The target was the MPN domain of CA_C1241, a UPF0758 family protein from Clostridium acetobutylicum.

Target sequence: KITSPKEAANLVMEQLRSFNKEHLYVIMLNTKNIVIKISDVSVGSLNSSIVHPREVYVEPILKHAASIILCHNHPSGDPKPSNEDLNITKRLYECSKFIGIELLDHIIIGDGIYISLKEEGLL

Starting nanobody (VHH) binder: QLQLVESGGGLVQAGGSLRLSCTASGSADIMGWFRQGPGKEREFVAVIFVDIGLTYYVDSVKGRFTISRDNAKNTLYLQMNSLKSEDTAVYYCAAMVFGPEGNKSYWGKGTRVTVSS

Predicted structure:
Amino acid sequence: KITSPKEAANLVMEQLRSFNKEHLYVIMLNTKNIVIKISDVSVGSLNSSIVHPREVYVEPILKHAASIILCHNHPSGDPKPSNEDLNITKRLYECSKFIGIELLDHIIIGDGIYISLKEEGLL
Amino acid sequence: QLQLVESGGGLVQAGGSLRLSCTASGSADIMGWFRQGPGKEREFVAVIFVDIGLTYYVDSVKGRFTISRDNAKNTLYLQMNSLKSEDTAVYYCAAMVFGPEGNKSYWGKGTRVTVSS
């Protein structure tokens, strides 16, 4: 069960912090905020032309998720969001409103540290 | 500028069926139906990813409503079966077009569906 950005970050920190490329994880949650599944949906630098909303939302739809949390790492260890991170987040957030699966947060994982875009007012 | 025109609304008795149509003036990446009942906020009903045909529905209409699309006519459909009084609403067609500067949403003017008991 996930009730905070810290809990979400802790769940994926050790895997994501260790990658030498950017990986985008989708954490799928039910109505009780219990994790249904975590999927790795993209490898390589995140940008609007590579991360398609279909690839993010297909599995959450098939698994009947009520909500999702996005998590990705910065191999540099610095979780500061880039403009592309914000653009992708906005696109996926707008899609969530059409699809009816809530996007709760986007968490950027650095080296033992994280930033929650929701806590920063960027989601 | 994408234009969306709904049709097919009307009065129907509970348990009946109705098919809504929405003709689009161009292509979209996602299309869907929303509705606004009396005194309620607009709510999501159903969506289709145009390129792969993947669909998703709000729980209250699953098994009763079917969203579909005729690609050749740029027309979106909502087949509504086993209608209930709580389905009474203005139904809006909506579309989203993905772009490099962000997504754009387009909305129709709506078509009224009234389900009588």

The site was largely helical. One stretch of the target presented Pro53, Arg54, Val58, Ile61 and Leu62, another presented Arg91, Glu94, Cys95, Phe98 and Ile99, and loops added residues such as His52, Ala65 and Ile101. Numbering is sequential along each chain and follows no antibody scheme. All structures and outcomes here were computed, and none came from an experiment.

Each variant was made from the running best, initially the starting design, and compared with it. Replacements always refer to the binder.

## Variant 1: position 54

Leu54→Trp made the design far less likely to bind, by the model. The leucine had rested against target Val58 and Ile61, and with tryptophan the binder could not be placed reliably. The indole was probably too bulky for this aliphatic patch.

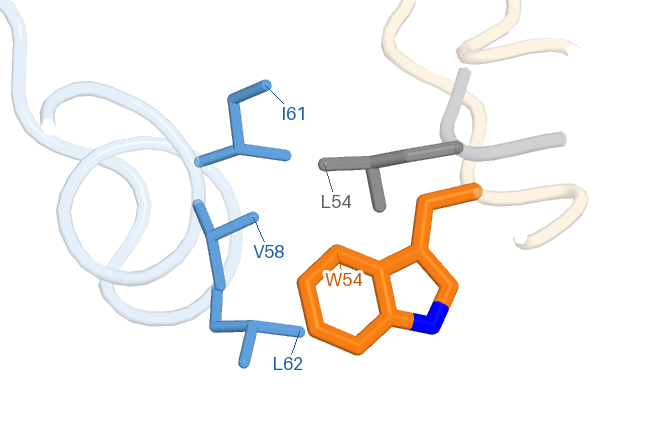
Leu54→Trp beside target Val58, Ile61 and Leu62, with the old side chain in gray, the new one in orange and target residues in blue. Throughout, dashed lines are the polar contacts of just the one model drawn; only those that persist from model to model count as bonds in the text.

## Variant 2: position 96

With Met96→Val, predicted affinity decreased sharply. Methionine had lain across target Glu94, Cys95 and Phe98, whereas the variant had no dependable bound structure. A short, branched valine may have lacked the reach and flexibility to cover that helix face.

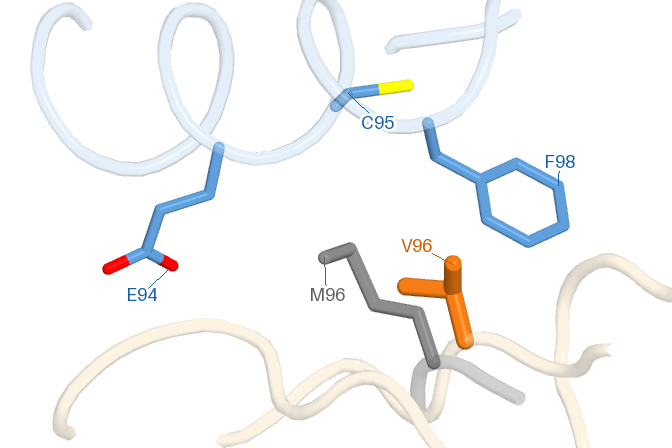
Met96→Val with target Glu94, Cys95 and Phe98.

## Variant 3: positions 51, 56 and 94

Asp51→His/Tyr56→Ile/Ala94→Met brought a large decrease in predicted affinity. Binder Asp51 had formed a salt bridge with target Arg54, the tyrosine had touched target Ile61 and Ile101, and the alanine had sat against target Phe98. No trustworthy complex emerged. Lost charge, lost aromatic surface or added bulk could each have been responsible.

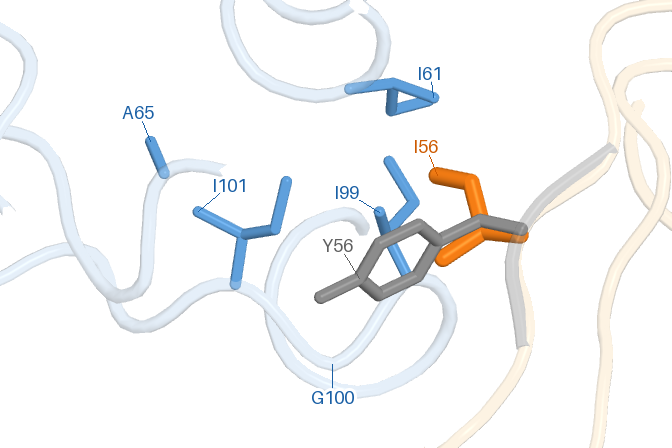
Tyr56→Ile, with the variant laid onto the earlier design's pose, near target Ile61, Ala65 and Ile101.

## Variant 4: positions 51, 54 and 103

The model rated Asp51→Ala/Leu54→Gln/Asn103→Arg much less likely to bind. These replacements removed the charge paired with target Arg54, put a polar amide at target Val58 and Ile61, and took away an asparagine that had hydrogen-bonded to target Glu94 and the backbone of target Arg91. The binder's placement became uncertain, and the three effects could not be separated.

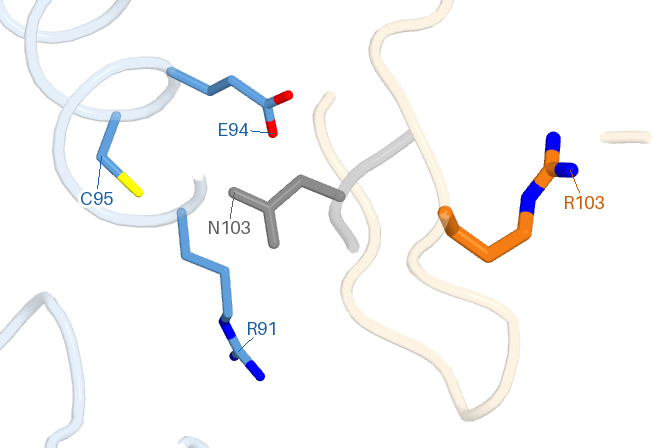
Asn103→Arg, with the variant laid onto the earlier design's pose, near target Arg91, Glu94 and Cys95.

## Variant 5: position 49

Phe49→Val increased predicted affinity and was carried forward. The ring had pressed against target Arg54, Ile61 and Ile99, while valine only grazed the first two. Binder Tyr56 gained a hydrogen bond to the backbone of target Ala65, and binder Val47 lost contact with target Phe98. The smaller side chain may have let its neighbours settle better, outweighing the packing given up.

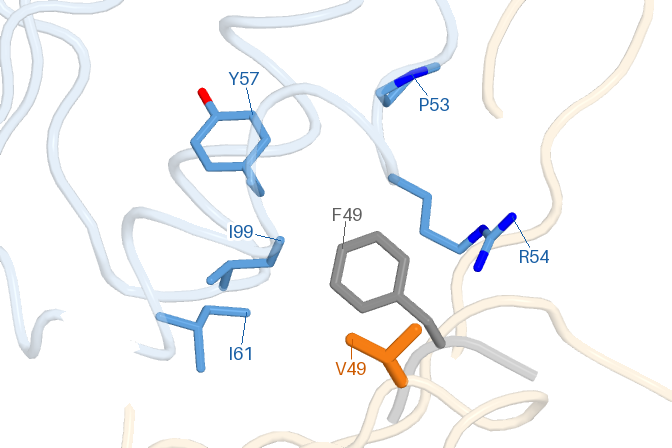
Phe49→Val among target Pro53, Arg54, Tyr57, Ile61 and Ile99.

## Variant 6: position 94

Ala94→Met, now on its own, cut predicted affinity steeply. Alanine's methyl group had already reached target Phe98, and methionine left the complex without a reliable arrangement. There was probably no room for a longer side chain beside that ring, which may also have contributed to the result of variant 3.

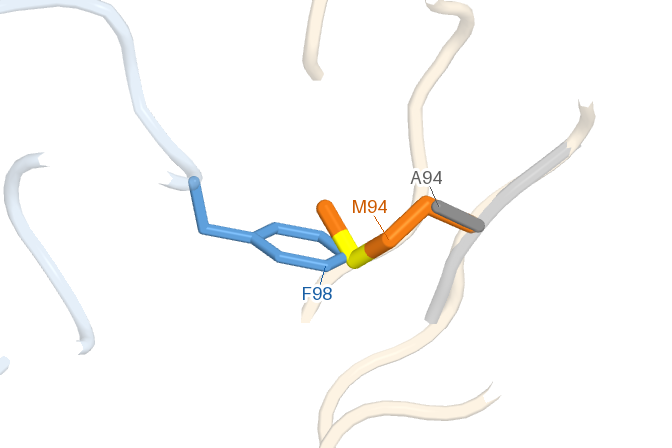
Ala94→Met, with the variant laid onto the earlier design's pose, beside target Phe98.

## Variant 7: positions 30, 54 and 99

Ile30→Val/Leu54→Ile/Gly99→Glu was more likely to bind, by the model, and became the running best. Binder Val30 kept the contact with target Phe98 but not the one with target Ile99. Isoleucine covered target Val58, Ile61 and Leu62, as leucine had in the previous running best, and binder Val47 regained target Phe98.

Glutamate retained glycine's backbone hydrogen bond to target Arg91. Its charge might have suited that arginine, though no salt bridge appeared, and no single replacement could be credited.

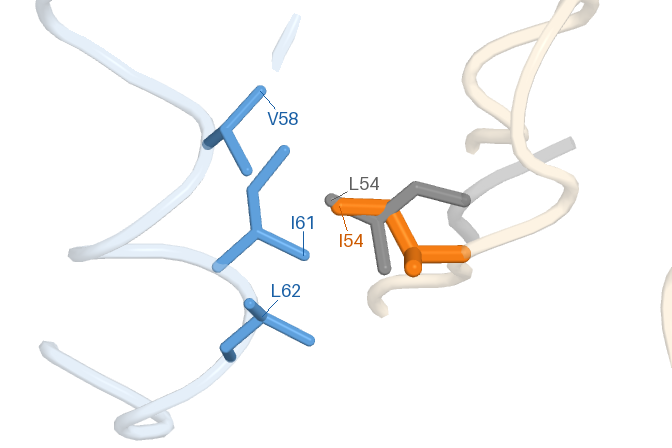
Leu54→Ile against target Val58, Ile61 and Leu62.

## Variant 8: positions 51, 54 and 56

Predicted affinity decreased with Asp51→Arg/Ile54→Leu/Tyr56→Ser. Arginine put a like charge beside target Arg54, which formed a salt bridge with binder Asp29 instead. Leucine lost target Val58. Tyrosine had contacted target Ile61, His64, Gly100 and Ile101 and bonded to the Ala65 backbone, whereas serine merely brushed target Ile99. Both repulsion and thinner packing plausibly contributed.

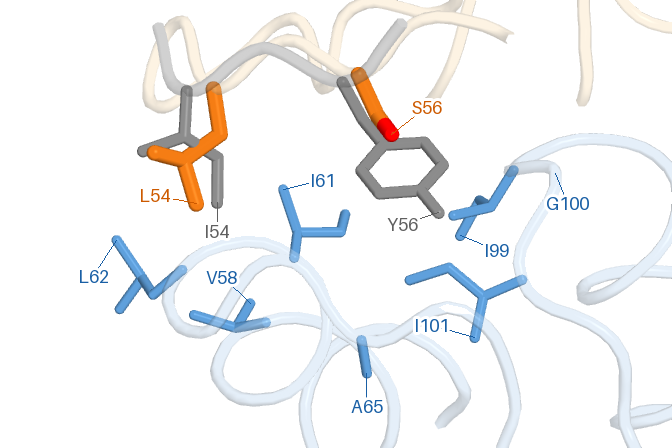
Tyr56→Ser/Ile54→Leu near target Val58, Ile61, Leu62, Ala65 and Ile99 to Ile101.

## Variant 9: position 103

Asn103→Lys left the design far less likely to bind, by the model. In the running best, asparagine hydrogen-bonded to both the backbone and side chain of target Arg91. With lysine, no convincing complex formed. An amide can both donate and accept hydrogen bonds, while lysine only donates and may also have been repelled by the arginine.

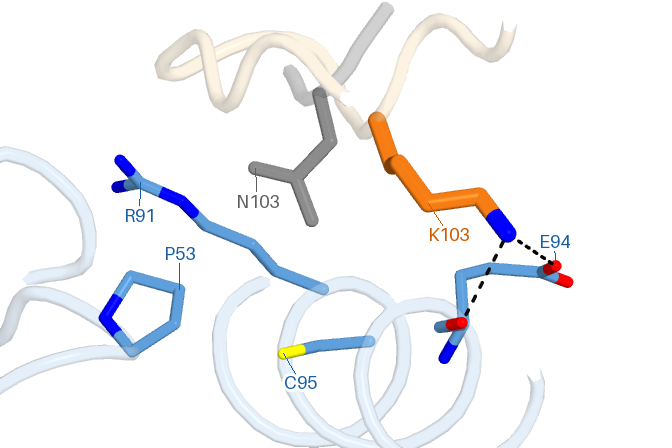
Asn103→Lys with target Pro53, Arg91, Glu94 and Cys95.

## Variant 10: positions 47, 54 and 56

After Val47→Glu/Ile54→Val/Tyr56→Ser, predicted affinity decreased greatly. Binder Val47 had lain against target Phe98 and Ile99, a nonpolar setting where burying a carboxylate would be costly. The other replacements shortened the side chains covering target Ile61 and its surroundings. The bound geometry was too uncertain to read, and any of the three could have mattered.

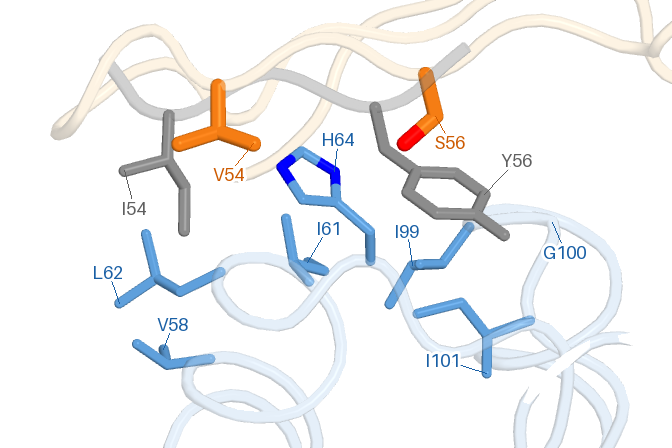
Tyr56→Ser/Ile54→Val near target Val58, Ile61, Leu62, His64 and Ile99 to Ile101.

## Variant 11: positions 49, 51 and 54

Val49→Leu/Asp51→Trp/Ile54→Met lowered predicted affinity. Leucine made fuller contact with target Ile61, and methionine kept isoleucine's partners. Tryptophan leaned on target Arg54 and Val58, with binder Asp29 again taking over the salt bridge. Meanwhile, binder Val47 lost target Phe98 and binder Tyr56 lost target Gly100. The added nonpolar surface apparently did not repay these disturbances.

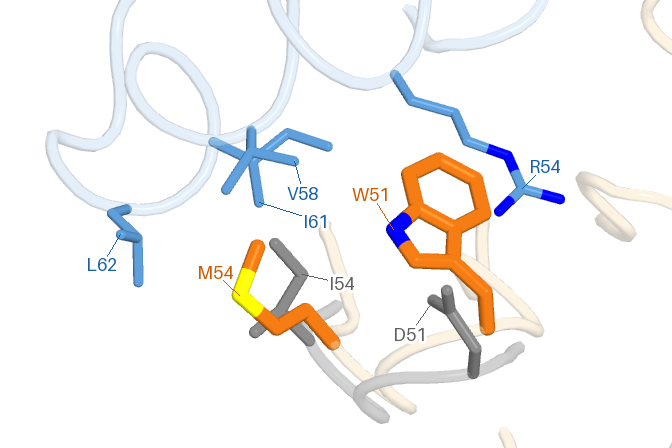
Ile54→Met/Asp51→Trp beside target Arg54, Val58, Ile61 and Leu62.

## Variant 12: position 102

With Gly102→Tyr, the design was far more likely to bind, by the model, and became the running best. Glycine had made no consistent contact, but tyrosine hydrogen-bonded through its backbone to target Arg91. The backbone of binder Pro100 also gained a bond to that arginine, and binder Asn103 regained one to target Glu94. Since none of these involved the new ring, the benefit may have come from steadying the loop by replacing a flexible glycine.

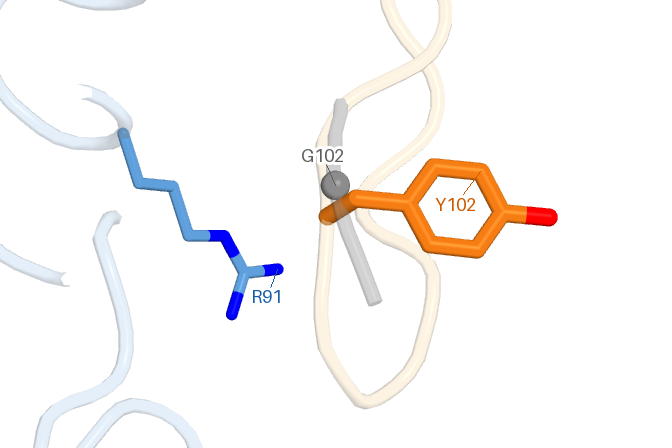
Gly102→Tyr beside target Arg91.

## Variant 13: position 98

Phe98→Arg caused a steep decrease in predicted affinity. The binder's phenylalanine had nestled against target His52, Pro53 and Arg54, and the variant could not be docked with any certainty. Arginine presumably sacrificed the ring's packing while bringing positive charge close to target Arg54.

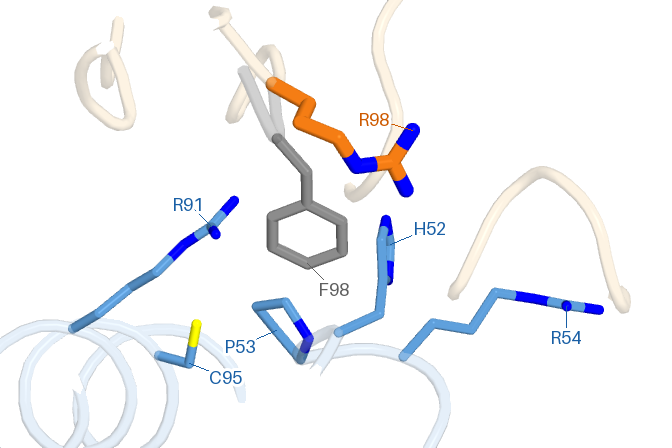
Binder Phe98→Arg, with the variant laid onto the earlier design's pose, near target His52, Pro53, Arg54, Arg91 and Cys95.

## Variant 14: positions 51, 54 and 100

By the model, Asp51→Glu/Ile54→Leu/Pro100→Gly was less likely to bind. Glutamate preserved the salt bridge with target Arg54, and glycine kept the backbone bond to target Arg91. However, leucine again lost target Val58, and binder Glu99 lost its backbone bond to target Arg91, although binder Glu101 newly touched target Ser48. A looser loop or poorer packing could have explained the decrease.

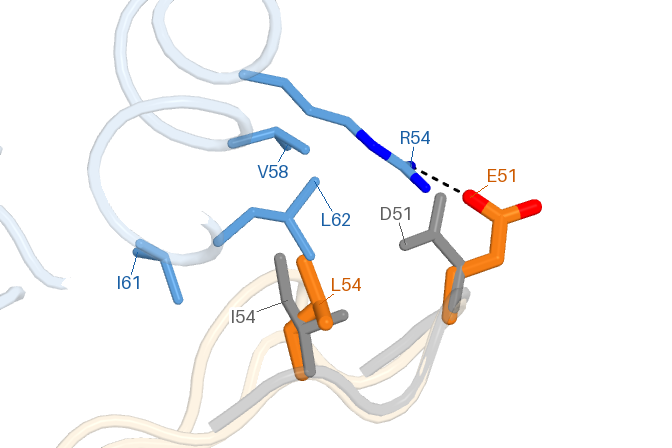
Ile54→Leu/Asp51→Glu with target Arg54, Val58, Ile61 and Leu62.

## Variant 15: position 94

Predicted affinity fell sharply with Ala94→Phe. Alanine's contact with target Phe98 gave way to a complex with no well-defined arrangement. Two aromatic rings can pack favorably, but this result and the earlier methionine both suggested that the space admitted only a small side chain.

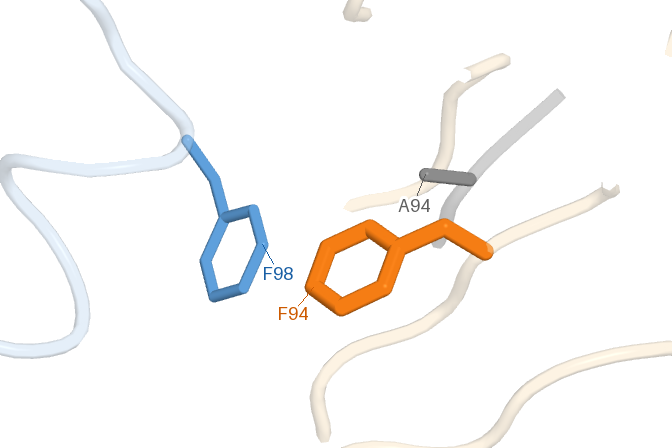
Ala94→Phe beside target Phe98.

## Variant 16: position 103

Asn103→Met made binding much less likely, by the model. Asparagine had been hydrogen-bonding to target Arg91 and Glu94, and without it the binder found no reliable placement. Because uncharged methionine fared badly as lysine had, loss of the amide's bonds seemed a better common explanation than charge repulsion alone.

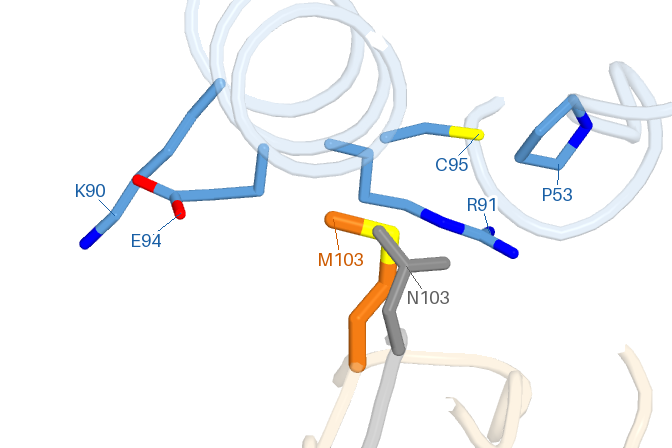
Asn103→Met among target Pro53, Lys90, Arg91, Glu94 and Cys95.

## Variant 17: position 32

Gly32→Leu greatly decreased predicted affinity. Glycine had only skimmed target Phe98, whereas leucine lay against it, as did binder Ser105 and Trp107. In exchange, binder Val47 lost target Phe98 and Ile99, and binder Tyr56 lost target Gly100. The leucine probably filled space that the target's ring needed and shifted the interface, despite the new contacts.

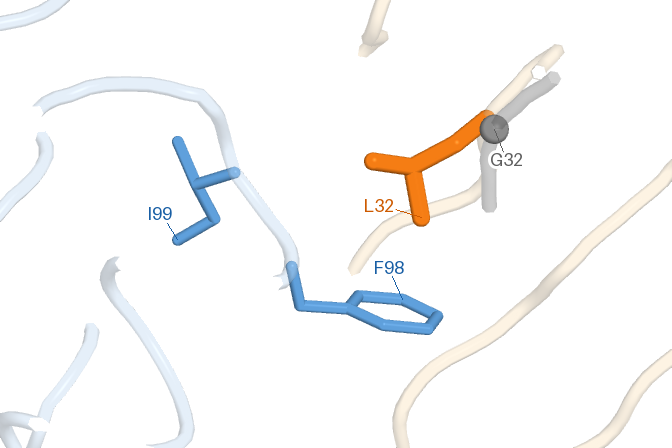
Gly32→Leu with target Phe98 and Ile99.

## Variant 18: position 100

Pro100→Tyr left predicted affinity essentially unchanged, and the running best kept its proline. The backbone hydrogen bond to target Arg91 was exchanged for contact between the tyrosine and target Ser49. The gain and loss may have roughly cancelled.

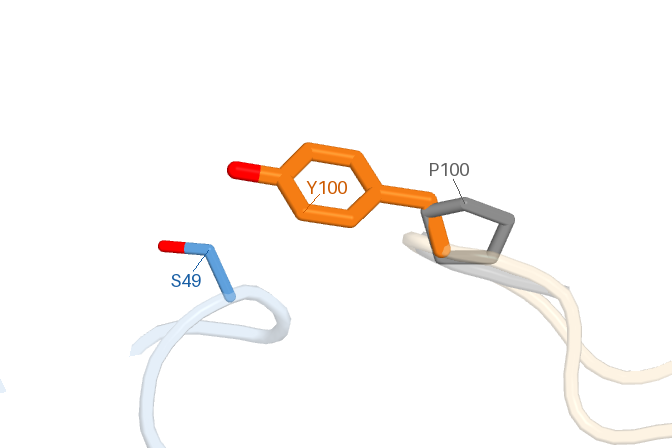
Pro100→Tyr beside target Ser49.

## The final design

The best design overall was variant 12, carrying Ile30→Val/Phe49→Val/Leu54→Ile/Gly99→Glu/Gly102→Tyr. By the model, it was far more likely to bind than the starting design, and its interface was predicted with confidence.

Final sequence: QLQLVESGGGLVQAGGSLRLSCTASGSADVMGWFRQGPGKEREFVAVIVVDIGITYYVDSVKGRFTISRDNAKNTLYLQMNSLKSEDTAVYYCAAMVFEPEYNKSYWGKGTRVTVSS

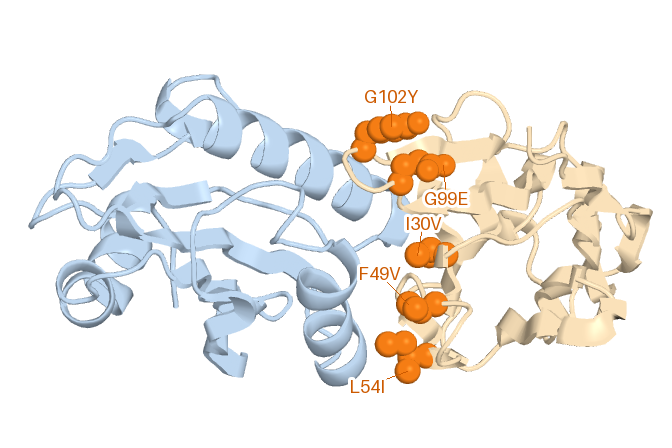
The whole final complex, with the target in pale blue, the binder in pale orange and side chains that differ from the start as orange spheres.

## What the target wanted from a binder

The predictions favored a roomy, nonpolar seat for target Phe98 and Ile99, lined by binder Val30, Phe34, Phe44, Val47 and the long Met96, with Gly32 and Ala94 kept small. They also favored the binder's aromatic Phe98 against target His52, Pro53 and Arg54, and valine over phenylalanine at binder position 49.

At target Arg91 and Glu94, the model preferred hydrogen bonds. The amide of binder Asn103 engaged both, and the backbones of binder Glu99, Pro100 and Tyr102 engaged the arginine. Tyrosine was strongly preferred to glycine at 102, while position 100 accepted either proline or tyrosine.

Around target Val58, Ile61 and Leu62, the favored design placed the aliphatic Ile54, flanked by binder Tyr56 bonding to the target backbone and the acidic binder Asp51 pairing with target Arg54. Support for these three choices was less direct, since it came from combined replacements.

The predictions argued against bulk at binder positions 32 and 94, tryptophan at 54, a short valine at 96, arginine at 98 and loss of the amide at 103. More tentatively, they also disfavored a charge at 47, a positive charge at 51 and a small side chain at 56.